Client: What chemical problem does this site on FAM33A pose?

Consultant: It is a largely helical surface where nonpolar side chains lie among charged ones, so a binder must cover greasy patches while accommodating their polar neighbours. All structures and outcomes here are model predictions, and experiments might show otherwise.

Client: The target sequence is: MEAEVDKLELMKNPVTLLKELSAIKSRYQTLHTRFKPIAVEQKETKGHICVILNKTMTMIQELQKLTDMELSPLTEEEKTAEKQLKSHMPDL

The starting design, a 77-residue minibinder, is: MSEEERRRLERLIEEIERALARVRRAAGRGSSELAEAIRALAEAMLRFRRAFPPDEPSVRIVQRRPFSLLEEIASSL

A model of the two together, with the target as the first chain:
Amino acid sequence: MEAEVDKLELMKNPVTLLKELSAIKSRYQTLHTRFKPIAVEQKETKGHICVILNKTMTMIQELQKLTDMELSPLTEEEKTAEKQLKSHMPDL
Amino acid sequence: MSEEERRRLERLIEEIERALARVRRAAGRGSSELAEAIRALAEAMLRFRRAFPPDEPSVRIVQRRPFSLLEEIASSL
């Protein structure tokens, strides 16, 4: 039994009750179908982006040593973003 | 994520891994070969970003850093 449903309105017509329950279920399923995959995709994509960034920056550091180049320093915005990103990726 | 999207993600990551390996091989060779490999890496990373753009501002900011650095290195070769 769906507790807390307005029993007076729903008891007037069993067909109305079935339609309302079906509509609620459909709306709930639609929300779960649409939002769950989006949230999962964002989390997985962020993880893959972070791995690629780490590997690429490691390669850049190796290239810096091989080419004896002075790379542009990080801006404050970049330092803040990097710190936040490291907190989401465990230390090596 | 759908199976199709996961497969595309895996292919794009594999392209980046191959490009990283190419850069590593070219690092001890001529400047032209290294610059070409670096540009291939940047292109593979750009394809990934276009297919799966970051939503979070901090990730977007940090993701731009390798592009600018790779371009700086390639231009100096």

What does M1A/R6I/L69A do to this binder?

Consultant: It is predicted to diminish binding, with no reliable placement on the target. Originally, M1 touches target E41, R6 pairs with target E44, and L69 covers target M57, I60 and L71. The new contacts are unknown.

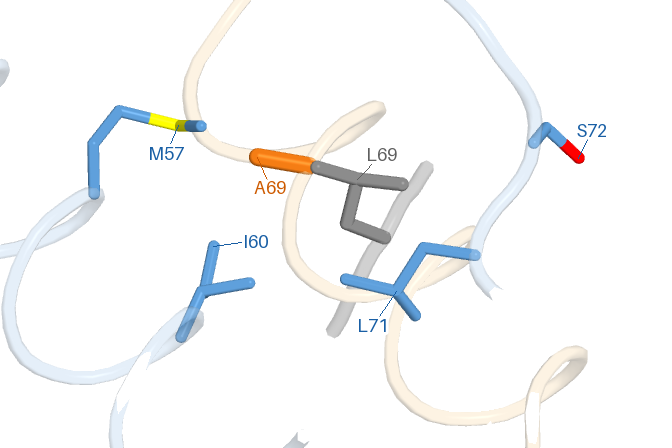
L69A, overlaid on the earlier pose near target M57, I60 and L71, with old side chains gray, new ones orange and target residues blue. The close-ups each come from a single predicted structure, whose polar contacts are dashed; the discussion ignores those that don't recur across predictions.

Client: And F52H/V59I/L69S?

Consultant: Computed binding goes down, again with an uncertain pose. In the starting design, loop residue F52 grazes target T45 and I49, while V59 meets target K46 and I49. No single mutation can be blamed.

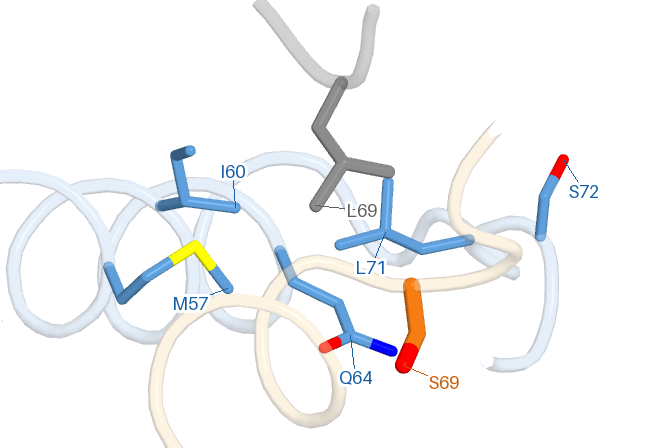
L69S, overlaid on the earlier pose near target M57, I60 and L71.

Client: What about L9S/A27I/F52Q/E56T?

Consultant: The modelled interaction gets weaker, and its geometry is doubtful. Serine offers less surface where L9 meets target H48, and threonine lacks the charge that pairs E56 with target K46. Either might matter.

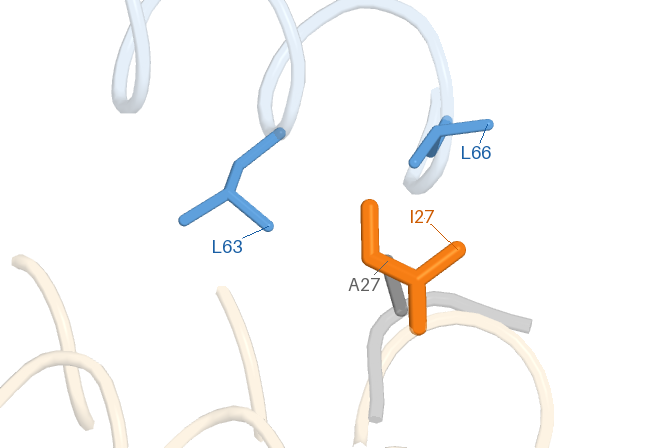
A27I, overlaid on the earlier pose near target L63 and L66.

Client: How does M1I/E5I/I16A/L69E fare?

Consultant: Computed binding drops, without a dependable pose. E5I removes a like charge near target E41, but I16A shortens the side chain against target I52, and L69E puts charge at a nonpolar contact.

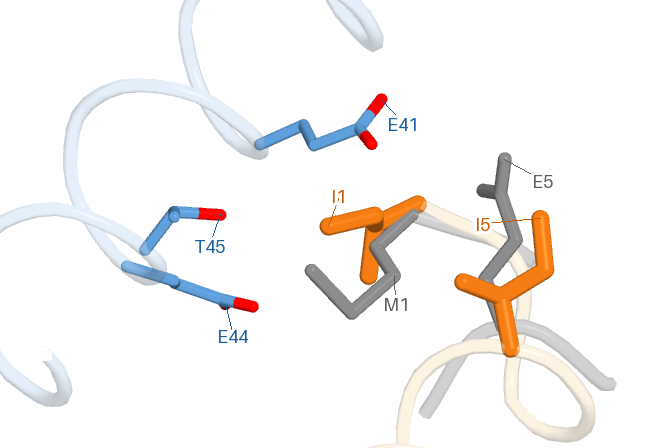
M1I/E5I, overlaid on the earlier pose near target E41, E44 and T45.

Client: And L9F alone?

Consultant: In this background it is predicted to diminish binding. It enlarges the first-helix residue beside target H48, but the placement is too uncertain to explain the loss.

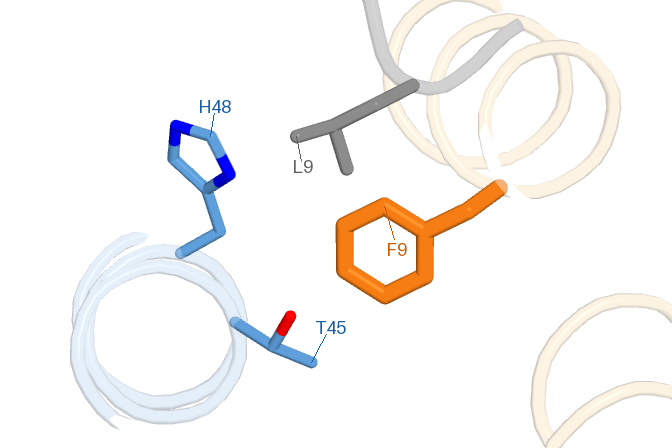
L9F beside target T45 and H48.

Client: What happens with R6K/I61E/L69E?

Consultant: The modelled interaction weakens, with no trustworthy pose. Lysine preserves the positive charge at position 6. I61, however, lies against target E77, E78 and A81, where a glutamate might be repelled.

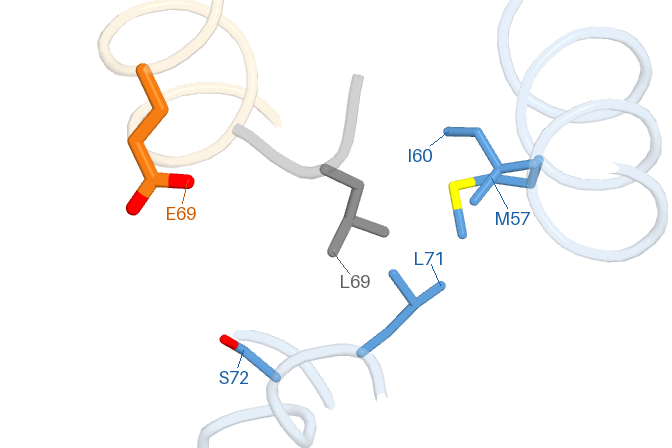
L69E, overlaid on the earlier pose near target M57, I60 and L71.

Client: And L77F?

Consultant: Computed binding goes down, and the pose is again unresolved. The binder's terminal leucine only brushes target T67, which offers little explanation.

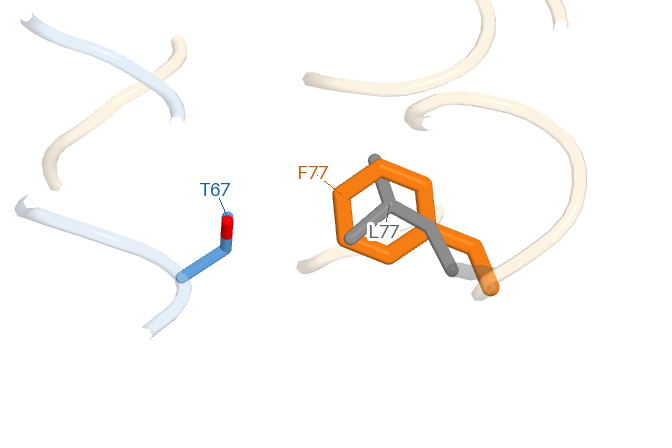
L77F, overlaid on the earlier pose near target T67.

Client: What about E5K/L20V/V62K?

Consultant: This variant is predicted to diminish binding, with uncertain geometry, so the starting design remains the current lead. L20V shortens the residue touching target M59. V62K puts charge among target L53, A81, E82 and L85, plausibly a poor fit for mostly nonpolar surroundings.

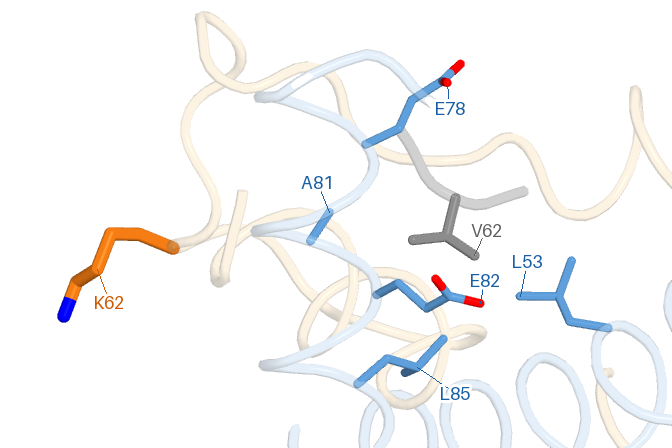
V62K, overlaid on the earlier pose near target L53, A81, E82 and L85.

Client: What does P66Q do?

Consultant: It is predicted to boost binding greatly, and becomes the current lead. The third-helix proline rests against target L53, T56 and M57. Glutamine instead hydrogen-bonds to the L53 backbone and contacts T56 and I60. Its amide supplies a donor that proline lacks, and removing proline may also steady the helix. Some contacts elsewhere fade, including binder L9 with target H48.

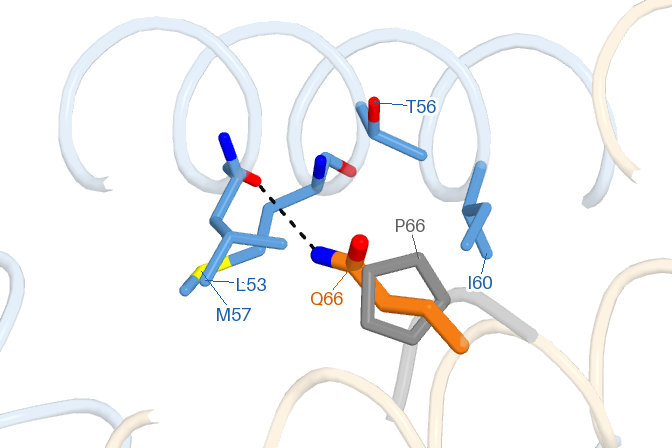
P66Q among target L53, T56, M57 and I60.

Client: Building on that, what about I73N?

Consultant: The modelled interaction gets weaker. Isoleucine fits against target L63, M69 and L71, whereas asparagine trades those contacts for a hydrogen bond to target T67. That bond apparently cannot repay the lost nonpolar packing.

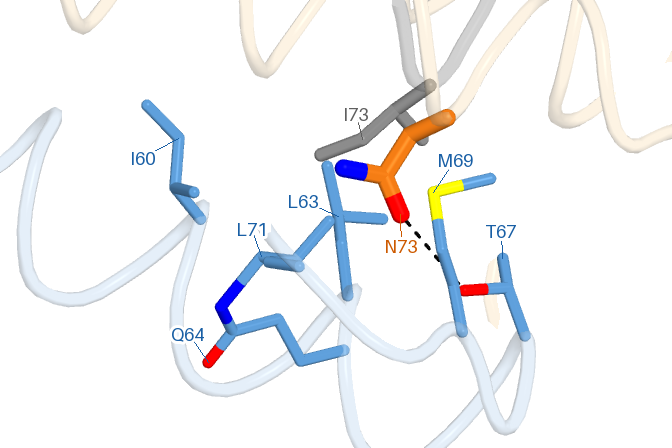
I73N near target L63, T67, M69 and L71.

Client: And L9F/S58A/V59I/S76R?

Consultant: Computed binding goes up, making this the current lead. F9 covers target T45, H48 and I49, where leucine makes only glancing contact. A58 gives up serine's hydrogen bond to target Q84 but nestles against A81, Q84 and L85. I59 extends valine's contact with target I49 to L53 and L85. R76 keeps touching target M69 and adds a hydrogen bond to the E70 backbone.

Broader packing may help, though the credit is shared. L9F and V59I both appear in earlier variants with weaker predicted binding, so context seems to matter.

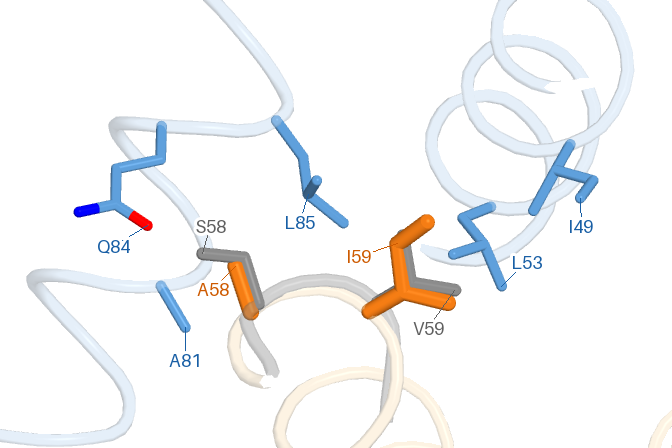
S58A/V59I near target I49, L53, A81, Q84 and L85.

Client: What does E17D change?

Consultant: Computed binding holds about level, and E17 stays. The shorter aspartate loses contact with target I52 but keeps the salt bridge to target K55, suggesting that length is not critical here.

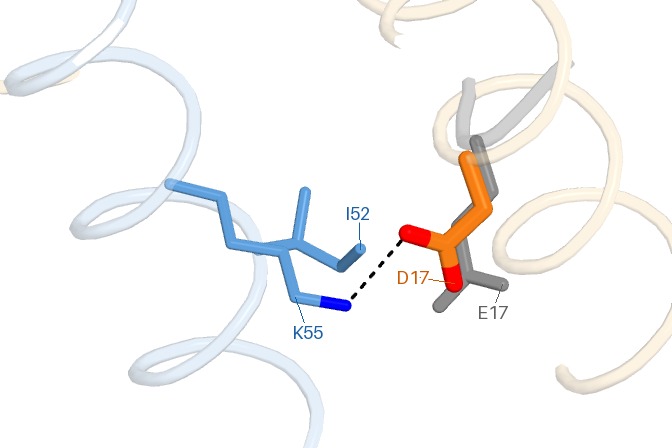
E17D beside target I52 and K55.

Client: How about L20Y/E56D/V62L?

Consultant: The modelled interaction is essentially unchanged, so none is adopted. Y20 keeps leucine's contact with target M59 and adds hydrogen bonds to target T56 and the I52 backbone. D56 preserves the salt bridge to target K46, while L62 loses touch with target L53. Gains and losses may cancel.

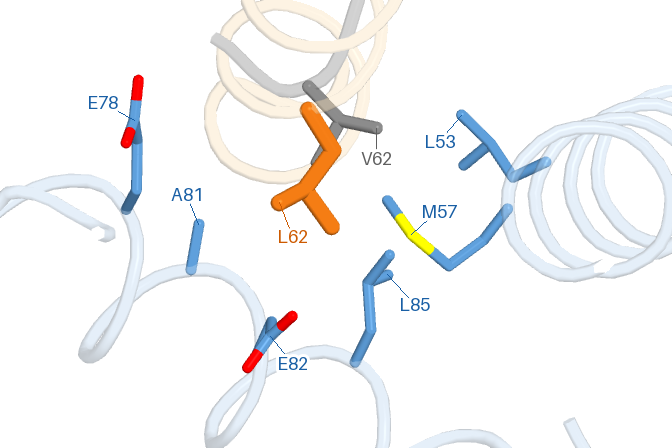
V62L near target L53, A81, E82 and L85.

Client: And E3G/S32R/I38T?

Consultant: Computed binding hardly moves, and the current lead stands. Binder positions 3 and 32 have no lasting target contact before or after. In the second helix, T38 loosens isoleucine's contact with target L63, which seems tolerable in this combination.

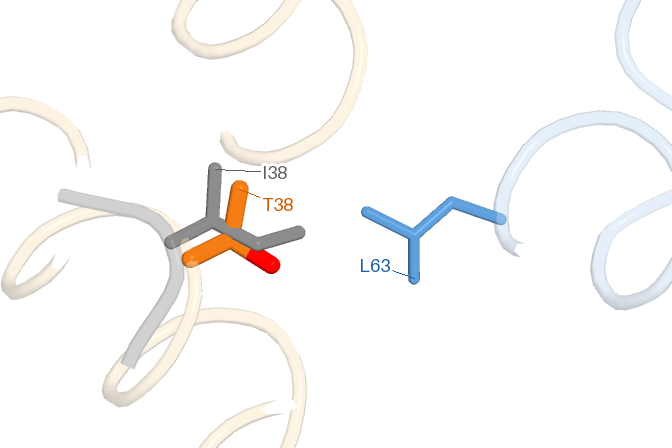
I38T beside target L63.

Client: What about E14R?

Consultant: It is predicted to leave binding about the same and is not kept. Neither side chain steadily engages the target, probably why the charge reversal matters little.

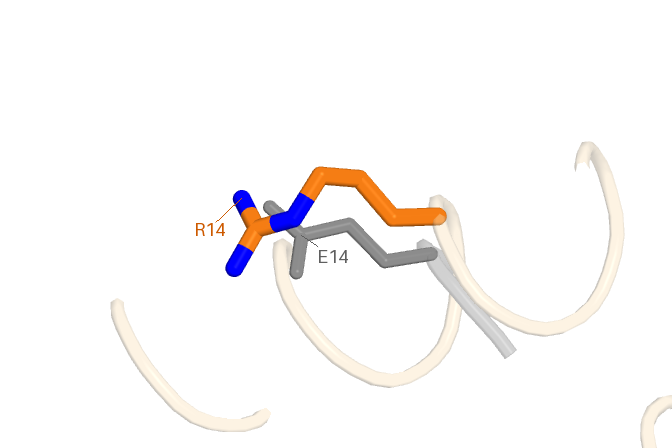
E14R, with no target residue close enough to draw.

Client: And M45I/L69S/E71L?

Consultant: The modelled interaction gets stronger, and this becomes the current lead. I45 draws back from methionine's contact with target T56. S69 retains leucine's contact with target I60 but loses target L71. Binder position 71 has no steady contact either way. Although binder L77 now reaches target T67, the contacts do not clearly explain the gain. Despite the earlier losses in variants mutating it, L69 appears dispensable in this background.

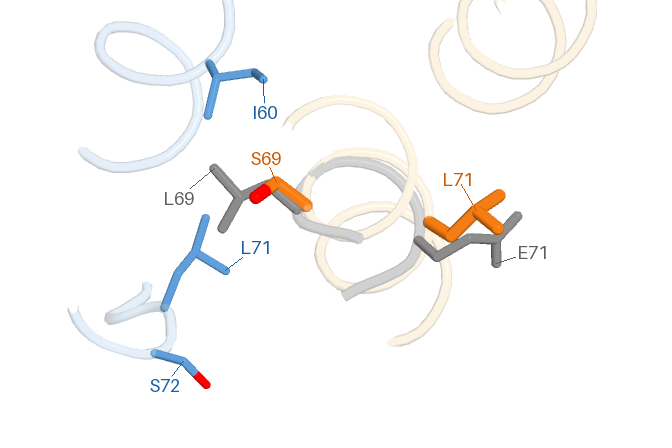
L69S/E71L near target I60, L71 and S72.

Client: What happens with L20N/R24Y/R65E/R76M?

Consultant: Computed binding goes down sharply, so it is set aside. N20 exchanges packing against target K55 and M59 for a hydrogen bond to T56, while Y24 still touches M59. E65 loses arginine's salt bridge to target E78 and its hydrogen bonds to the S72 and P73 backbone, and puts negative charge near target E82. M76 loses the bond to the target's E70 backbone. The charge reversal is a plausible culprit, but it is not tested alone.

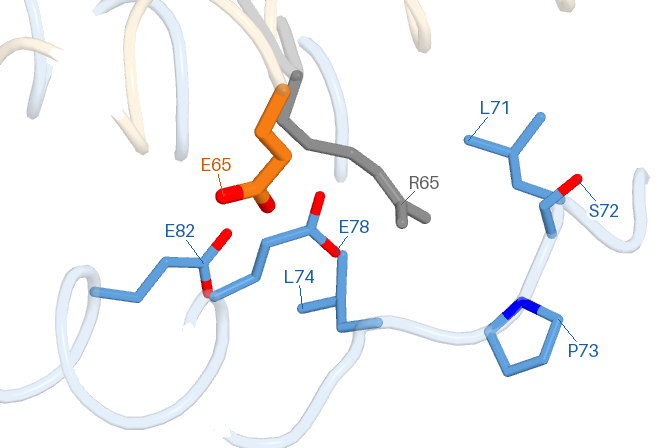
R65E near target S72, P73, E78 and E82.

Client: And F48M/I61F/V62I/R76W?

Consultant: This variant is predicted to diminish binding. M48 loses phenylalanine's contact with target I49, and F61 keeps target E77 but loses E78 and A81. I62 gains target L53, while W76 gains target T67 but forfeits the E70 backbone bond. The added contacts apparently fail to offset the losses.

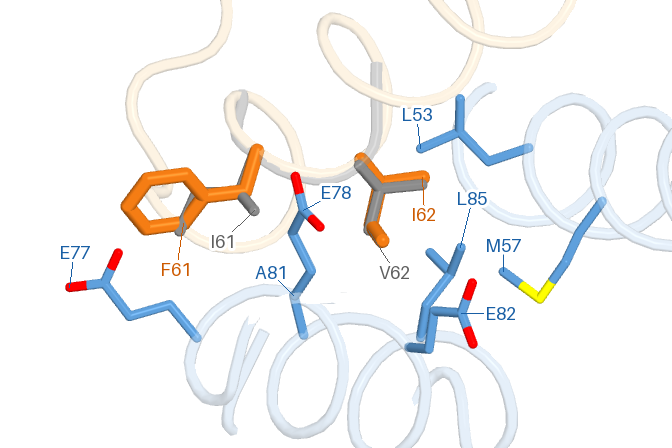
V62I/I61F near target L53, E77, E78 and A81.

Client: Which design comes out best overall?

Consultant: The one carrying L9F/M45I/S58A/V59I/P66Q/L69S/E71L/S76R. Its predicted binding is far stronger than the starting design's, and its interface is modelled with confidence.

Its sequence is: MSEEERRRFERLIEEIERALARVRRAAGRGSSELAEAIRALAEAILRFRRAFPPDEPAIRIVQRRQFSSLLEIASRL

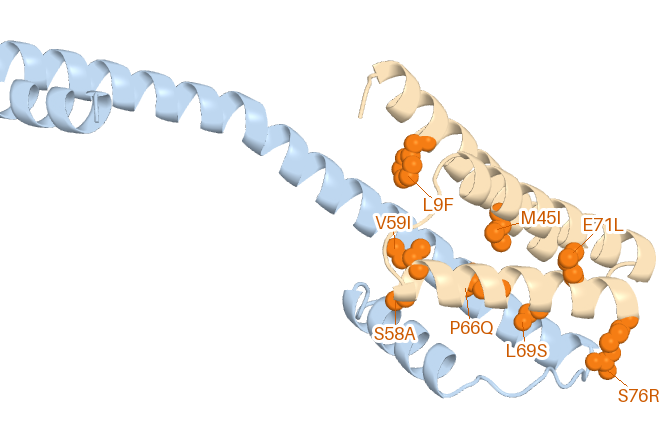
The final complex, with the target pale blue, the binder pale orange and side chains that differ from the start as orange spheres.

Client: So what does this target want from a binder?

Consultant: The predictions favor nonpolar coverage supported by well-placed polar bonds. The clearest single-mutation evidence supports glutamine over proline at binder position 66, bonding to the target's L53 backbone, and isoleucine over asparagine at 73, against target L63, M69 and L71.

Evidence from combined mutations also favors binder F9, F48 and I59 around target I49, a small residue at 58, and aliphatic side chains at 61 and 62 near target A81. It supports arginine at 65 for target E78 and the nearby backbone, and at 76 for the E70 backbone. Either acid at binder positions 17 and 56 can pair with target K55 and K46, respectively, and leucine or tyrosine at 20 can cover target M59.

The predictions argue against trading the packing at 73 for a hydrogen bond and, more tentatively, against acids at 61 or 65, lysine at 62, or a small polar residue at 20.